Researcher: The target is a bacterial CBS domain-containing protein, and the binder is a nanobody.

Target: MIERAIETEDIRALGLGAPITVRTDATLQEVVETLQARHIGCVLVVDPDGKLAGIFTERDLLTKVALRSLDWSKERVADFMTRDPETLRPEDRIAWALKLMHVGGYRHVPLTDADGRPVGVISVKDIVDYIVDLFPSPVLNLPPEPHQTAFSDGESGGEG

Starting nanobody: QVQLVESGGGLVQAGGSLRLSCVVSGSTLSGKLPGWYRQAPGKQRELVAAIDTEDVADYVDSVKGRFTISKDNAKKTVYLQMNSLKPEDTADYFCNLVGIGGIGFGVWGQGTQVTVSS

The two are predicted to dock like this:
């Protein structure tokens, strides 16, 4: 069931909305404000013609920006984004997105139309959510058989 | 102003475990990216682990499967559980809270020292 759905369903089955985009001249401050206000993990960066120029992610923020002493109000996203990212089309199969993420190490893959304009973003979370929705909720809430299951490392992060 | 206090470091034998804590004051964790970074002597500070805004943890390859980052929003605390420690994990460990209203732009706490003996 799950393997067949992933292999045969195209990306449109994930029900993705429109991507959040910024222009190449957007500042890092504007981009970070957008990420925080929208609760999203990436923005797609578009050129003046509206075509995809790059992607900027929370990982880029953590690894390329946070370690440096920068004035975010003056720095431009185009100087820190991933340029010319690998993309997919909405009609591509979900399995292709998984392959691209695994092989390329990407957590987000932009979706473009035939003209190179962004139309969406697929994330690892989107695929996980799709898979979880395939499981019946009552079965997922059943505990494992406690006397037959041993959990390694014993200690949980149960604070809070 | 935002302040971070790291704790839980120490001397441990290879293969051992430590749990680091980072208490945040002057900010909430909401909307920001908590992360742990480390700096070995003579090296640049590097990301070790972070939690994204979708609550997904990400790790540098060298610690995957050994380290676990977690957070408690109510306690404003970020944790790093470090298992199967190796001598190359020896470093000063720093937490940060990246984002608007957080820290990470050349302002760091004192950190907590982790030394892993062989």
């Amino acid at each position: 069931m799950i393997e067949r759905a992933i292999e045969t369903e195209d990306i449109r089955a994930l029900g993705l909305g429109a991507p959040i985009t910024v222009r190449t001249d957007a500042t890092l401050q504007e981009v970070v404000e957008t990420l925080q206000a929208r609760h999203i993990g990436c923005v797609l960066v578009v050129d003046p013609d509206g075509k995809l120029a790059g992607i900027f992610t929370e990982r880029d923020l953590l690894t390329k920006v946070a370690l440096r002493s920068l004035d975010w109000s003056k720095e431009r996203v185009a100087d820190f984004m991933t340029r010319d990212p690998e993309t997919l089309r909405p009609e591509d199969r979900i399995a292709w997105a998984l392959k691209l993420m695994h092989v390329g190490g990407y957590r987000h893959v932009p979706l473009t139309d035939a003209d190179g304009r962004p139309v969406g973003v697929i994330s690892v979370k989107d695929i996980v959510d799709y898979i979880v929705d395939l499981f019946p909720s009552p079965v997922l809430n059943l505990p494992p058989e406690p006397h037959q299951t041993a959990f390694s490392d014993g200690e949980s992060g149960g604070e809070g | 102003q935002v302040q971070l206090v790291e704790s839980g470091g120490g001397l441990v034998q290879a293969g051992g475990s430590l749990r680091l804590s980072c208490v945040v004051s002057g900010s909430t964790l909401s909307g920001k990216l908590p992360g742990w970074y480390r700096q070995a002597p003579g090296k640049q500070r590097e990301l070790v682990a972070a939690i994204d805004t979708e609550d997904v943890a990400d790790y540098v390859d060298s610690v995957k499967g050994r380290f676990t980052i977690s957070k408690d929003n109510a306690k404003k605390t970020v944790y790093l559980q470090m298992n199967s420690l190796k001598p190359e994990d020896t470093a000063d460990y720093f937490c940060n809270l990246v984002g608007i209203g957080g820290i990470g732009f050349g302002v760091w706490g004192q950190g907590t020292q982790v030394t892993v003996s062989s």

Where is the site?

Modeller: Mostly on helices, around target residues 29 to 36 and 58 to 63, with loop residues Ala66, Leu67, Trp72 and Arg107. Numbering is sequential along each chain, not by an antibody scheme. All structures and binding changes here are computed predictions, not measurements.

Researcher: The first round changes the binder's Leu33 to Phe in CDR1 and Ile100 to Thr in CDR3.

Modeller: It ranks worse than the start. Phe33 keeps leucine's contacts with target Glu58 and Leu62, adding Gln36 and Leu61. Thr100 gains a hydrogen bond to target Gln36 but loses Trp72, so the cost may be lost hydrophobic contact.

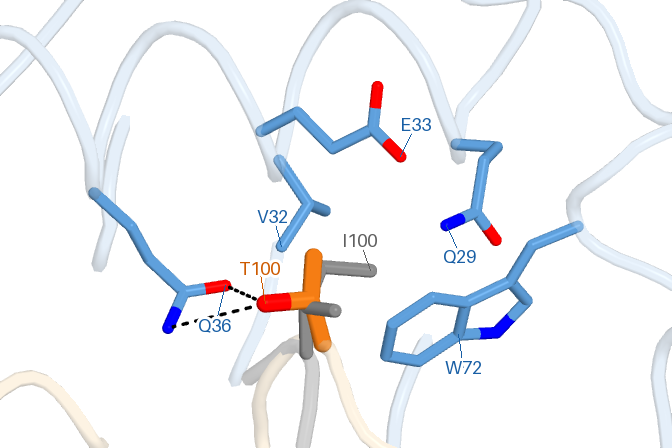
Ile100 to Thr near target Val32, Gln36 and Trp72, with the old side chain gray, the new orange and target residues blue. These views use one predicted model apiece and draw its polar contacts as dashes; only those that persist from model to model count as bonds in the text.

Researcher: What about Glu54 to Ile in CDR2, with Phe105 to Tyr in CDR3?

Modeller: That comes out far behind in the prediction. Glu54 only grazes target Lys125, while Phe105 rests on target Trp72. The variant has no reliable placement, so contacts cannot explain the drop.

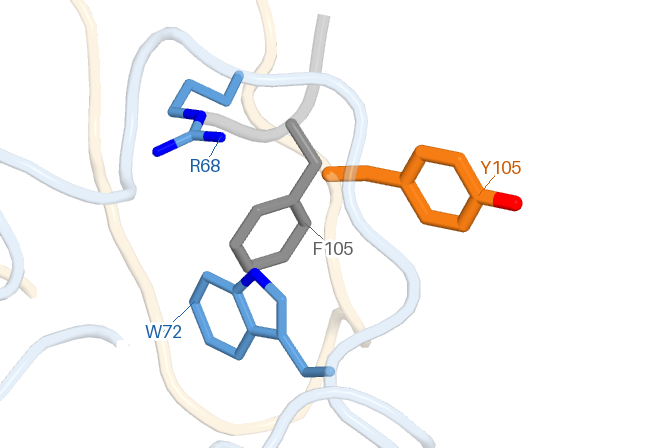
Phe105 to Tyr near target Arg68 and Trp72.

Researcher: And Gly31 to Leu in CDR1, with Asp58 to Ser in CDR2?

Modeller: The pair ranks far worse, and its position is uncertain. Gly31 has little contact with target Gln36, but Asp58 forms a salt bridge with target Arg59, which neutral serine cannot replace.

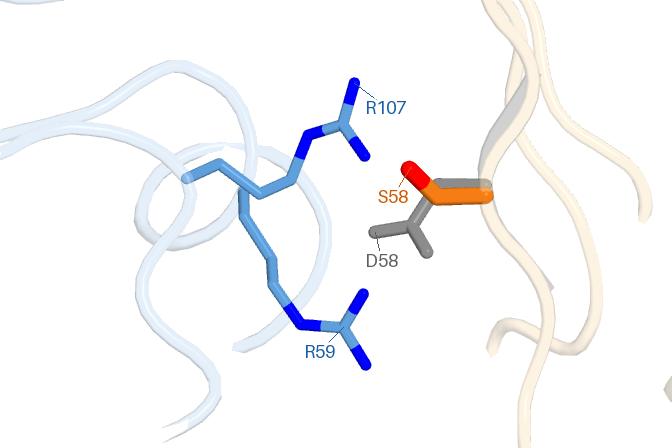
Asp58 to Ser, overlaid on the earlier pose, near target Arg59 and Arg107.

Researcher: Next, Tyr59 to Arg in CDR2, with Gly99 to Ile and Gly104 to Tyr in CDR3?

Modeller: Together they are predicted to be harmful. All three positions begin with marginal contact. The binder shifts and Tyr104 meets target Trp72, but Arg59 stays peripheral and Ile99 finds no steady partner. Losing the glycines may restrict the loop.

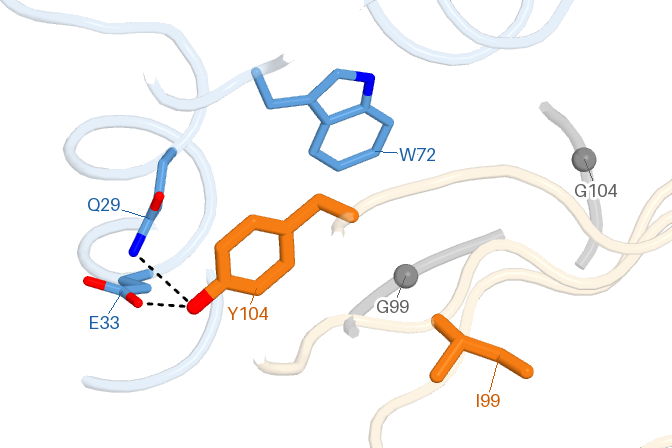
Gly104 to Tyr and Gly99 to Ile in the new pose, near target Gln29, Glu33 and Trp72.

Researcher: How about Thr53 to Pro in CDR2, Ile100 to Pro and Phe105 to Gln?

Modeller: This ranks worse. In a shifted pose, Gln105 hydrogen-bonds to target Leu70's backbone and Trp72. However, position 53 loses its hydrogen bond to target Glu58, and position 100 its backbone bond to target Gln36. Proline's lack of a backbone NH may matter.

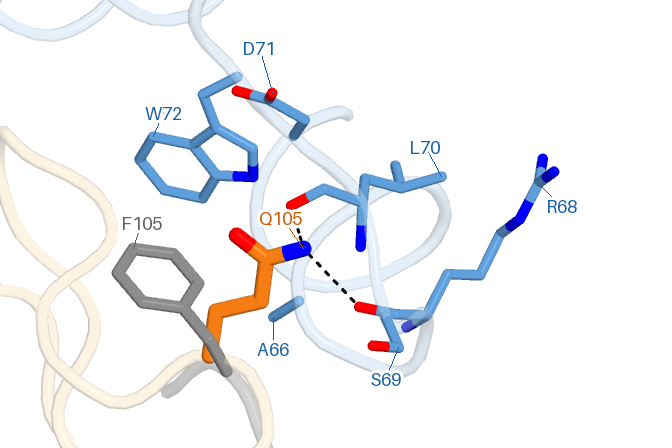
Phe105 to Gln near target Leu70 and Trp72.

Researcher: Leu33 to Pro with Gly99 to Leu?

Modeller: The prediction puts it far behind, with no dependable pose. Leu33's contact with target Glu58 and Leu62 may suffer, or leucine may crowd Gly99's place near target Val32 and Trp72.

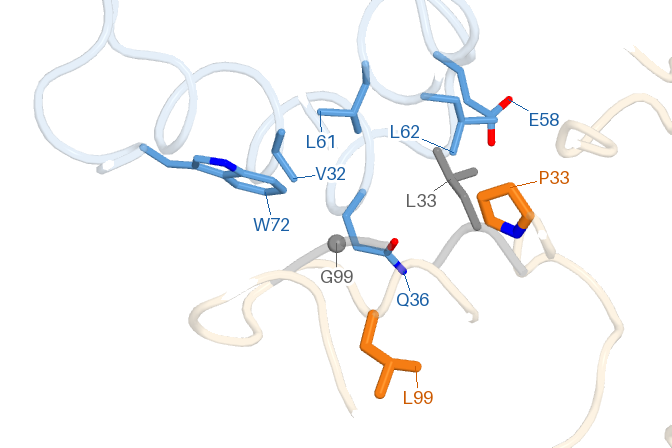
Leu33 to Pro and Gly99 to Leu near target Val32, Glu58, Leu62 and Trp72.

Researcher: What about Val98 to Ile, Gly101 to Glu and Gly106 to Ser, all in CDR3?

Modeller: This ranks far better and becomes the running best, carrying all three forward. Ile98 keeps valine's contacts with target Leu61 and Leu62 and also reaches Ala66 and Trp72, plausibly filling the hydrophobic patch more fully. Ser106, unlike the glycine, hydrogen-bonds to target Ala66's backbone. As the pose shifts, framework Trp108 does too, and Gly104's backbone bonds to target Gln29. Position 101 still has no steady contact. No single replacement can take the credit.

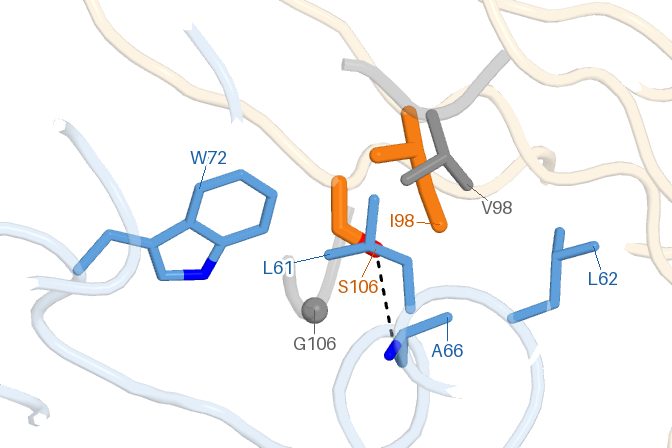
Val98 to Ile and Gly106 to Ser near target Leu61, Leu62, Ala66 and Trp72.

Researcher: On that design, Leu33 to Thr and Ile100 to Val?

Modeller: They come out behind in the prediction. Thr33 trades nonpolar contact with target Leu61 for hydrogen bonds to Gln36 and Glu58. Val100 still touches target Val32, but Ile98 loses target Leu62. Polar bonds seem a poor exchange for that packing.

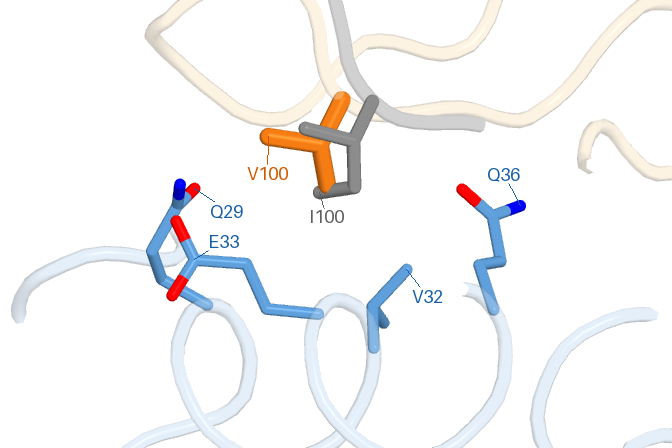
Ile100 to Val near target Val32, Glu33 and Gln36.

Researcher: Thr53 to Gly and Val56 to Asp, in CDR2?

Modeller: The pair is predicted to be harmless, ranking about level, and the running best stays. Gly53 loses threonine's side-chain bond to target Glu58 but keeps the backbone one, which may suffice. Val56 merely brushes target Arg107, and Asp56 finds no lasting partner.

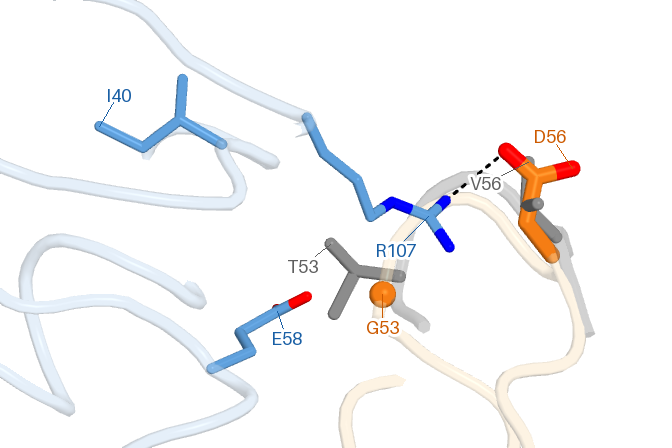
Thr53 to Gly and Val56 to Asp near target Glu58 and Arg107.

Researcher: Asp58 to Arg with Ile100 to Pro?

Modeller: That is predicted to be very harmful. The salt bridge to target Arg59 disappears, and in the shifted pose Arg58 lies beside target Arg107, where like charges probably repel. Pro100 also loses target Val32.

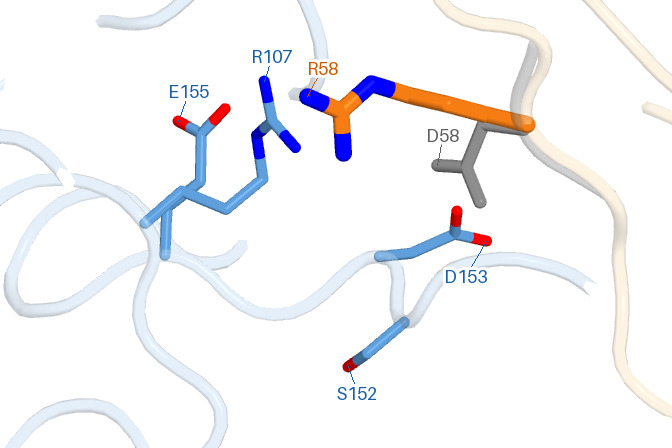
Asp58 to Arg in the new pose, near target Arg107.

Researcher: Asp58 to Glu with Ser106 to Glu?

Modeller: It ranks far worse and cannot be placed reliably. Glu58 keeps the charge but lengthens the side chain serving target Arg59. Glu106 may be too long and acidic for serine's spot against target Ala66's backbone.

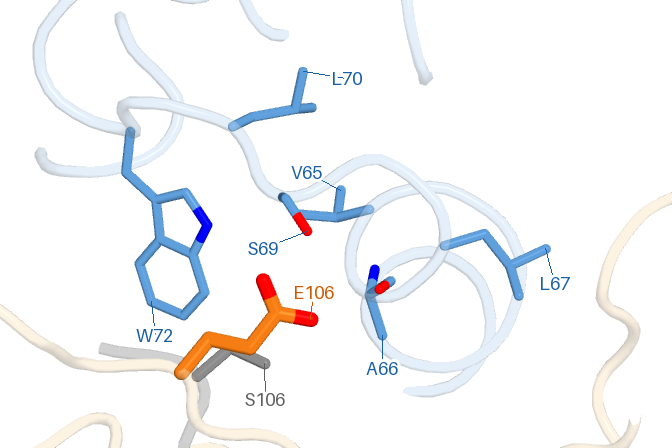
Ser106 to Glu near target Ala66 and Trp72.

Researcher: What of Ile98 to Val, Phe105 to Glu and Ser106 to Gly?

Modeller: These fall far behind in the prediction. Val98 no longer reaches target Ala66 or Trp72, and positions 106 and 108 lose their bonds to Ala66's backbone. Glu105 leaves the edge of Trp72 and bonds to target Ser69, apparently without compensating. This supports a role for Ile98 or Ser106 without isolating either.

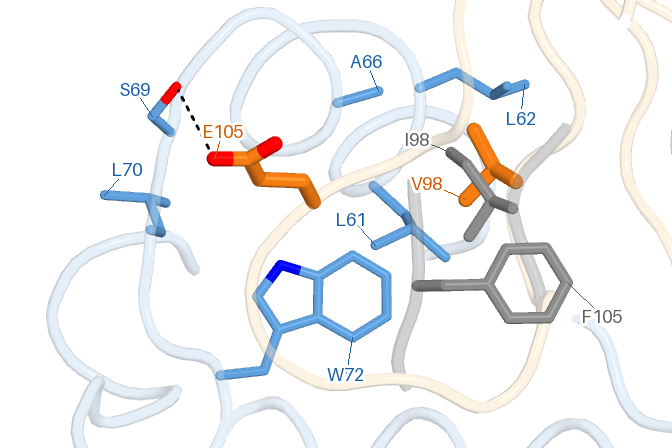
Ile98 to Val and Phe105 to Glu near target Ala66, Ser69 and Trp72.

Researcher: And Ile98 to Val with Ile100 to Pro?

Modeller: This ranks far worse, with no trustworthy pose. Shrinking both side chains plausibly leaves less cover for target Val32 and the patch around Leu61.

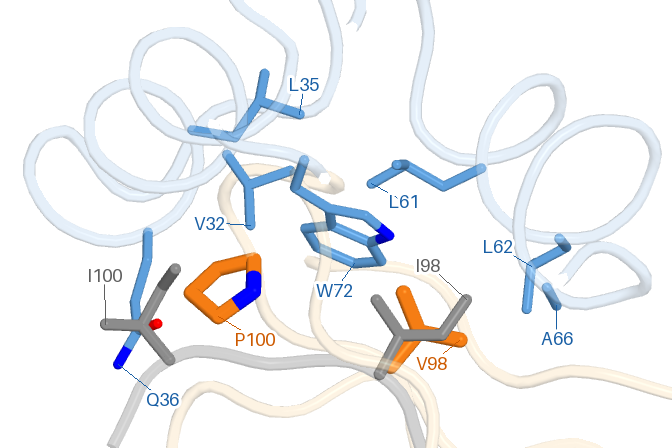
Ile100 to Pro and Ile98 to Val, overlaid on the earlier pose, near target Val32, Gln36 and Leu61.

Researcher: Ile100 to Phe with Ile103 to Gly, in CDR3?

Modeller: The pair comes out ahead in the prediction, and both join the running best. Phe100 keeps target Val32 and Gln36 and adds Leu35 and Leu61, suggesting the ring fills more hydrophobic space. Position 103 only skims target Gln29 and its surroundings either way, though glycine may give the loop room. The gain comes despite losing the hydrogen bonds from Gly104 and Ser106.

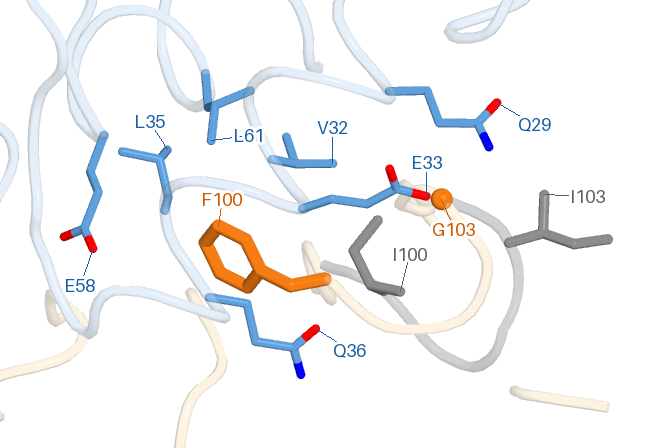
Ile100 to Phe and Ile103 to Gly near target Gln29, Val32, Leu35 and Leu61.

Researcher: From there, Leu33 to Trp and Phe100 to Gly?

Modeller: The result ranks far worse. The binder shifts, and Trp33 reaches target Val32, Leu35 and Gln36 and bonds to Glu58, but loses Leu62. Gly100 scarcely meets the target. A ring from CDR1 apparently cannot stand in for Phe100.

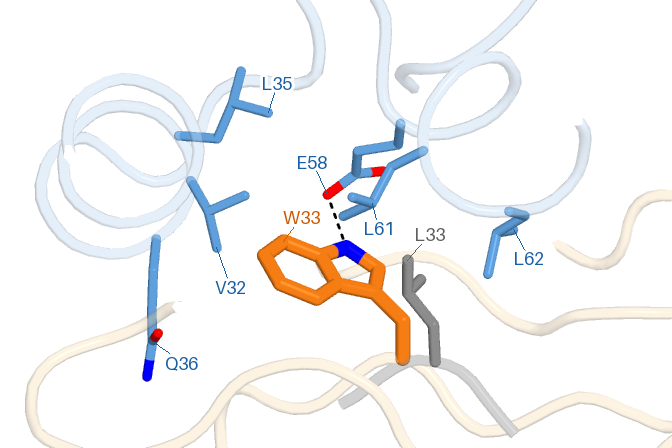
Leu33 to Trp near target Leu35, Glu58 and Leu62.

Researcher: Ala50 to Tyr in CDR2, with Asp58 to Glu and Gly103 to Asp?

Modeller: This is predicted to be harmful. Tyr50 adds target Arg59 to alanine's Leu62 contact, Glu58 moves the salt bridge to target Arg107, and Asp103 bonds to target Gln29. But the pose shifts and Leu33 loses target Leu61, so the added bulk may displace the hydrophobic center.

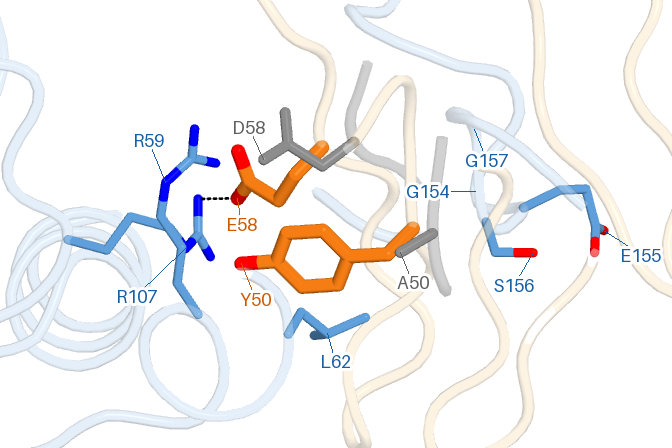
Asp58 to Glu and Ala50 to Tyr near target Arg59, Leu62 and Arg107.

Researcher: Asp52 to Gln in CDR2, with Gly103 to Tyr and Ser106 to Lys?

Modeller: It comes out far behind in the prediction, with no credible placement. Gln52 would remove a like charge near target Glu58, but Tyr103 and Lys106 may crowd spots where small residues lie close to target Trp72.

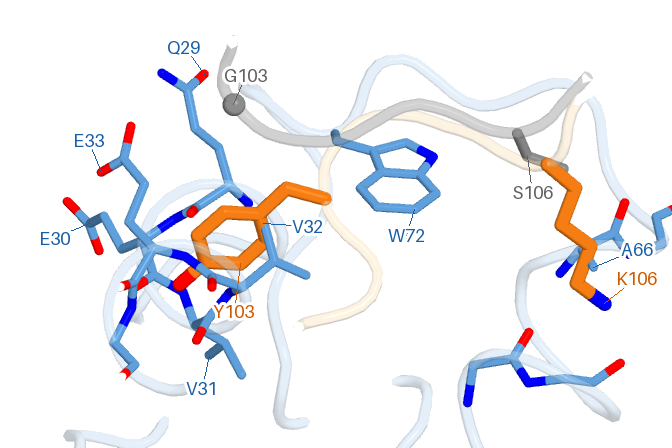
Gly103 to Tyr and Ser106 to Lys, overlaid on the earlier pose, near target Gln29, Ala66 and Trp72.

Researcher: Which design is best overall?

Modeller: The one carrying Ile98, Phe100, Glu101, Gly103 and Ser106. It ranks far better than the start, with a confidently predicted interface.

Final nanobody: QVQLVESGGGLVQAGGSLRLSCVVSGSTLSGKLPGWYRQAPGKQRELVAAIDTEDVADYVDSVKGRFTISKDNAKKTVYLQMNSLKPEDTADYFCNLIGFEGGGFSVWGQGTQVTVSS

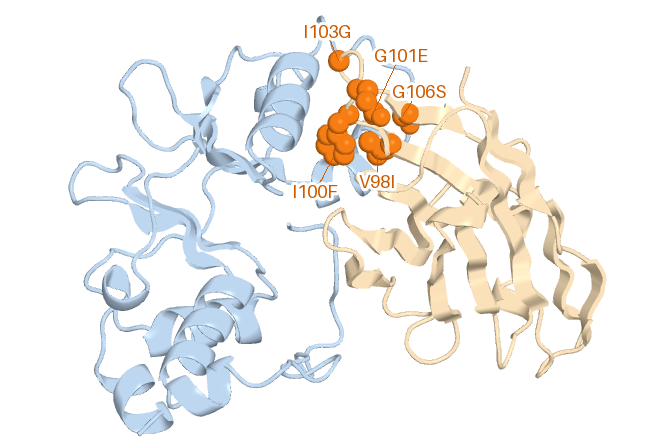
The final complex, with the target pale blue, the binder pale orange and changed side chains as orange spheres.

Researcher: So what does this target want from a binder?

Modeller: The predictions favor hydrophobic side chains at the center: Ile98 against target Leu61, Leu62 and Ala66, Phe100 against target Val32, Leu35 and Leu61, and Leu33 alongside. Framework Tyr37, Arg45 and Trp108, never varied, cover target Leu67. At the rim, they favor Asp58 paired with target Arg59, a backbone bond from position 53 to target Glu58, and small residues at 50, 99, 103 and 106.

They disfavor prolines in the contacting loops, a positive charge at 58, shrinking 98 or 100, and trading hydrophobic contact for hydrogen bonds. Because replacements always come in groups, each preference is an inference.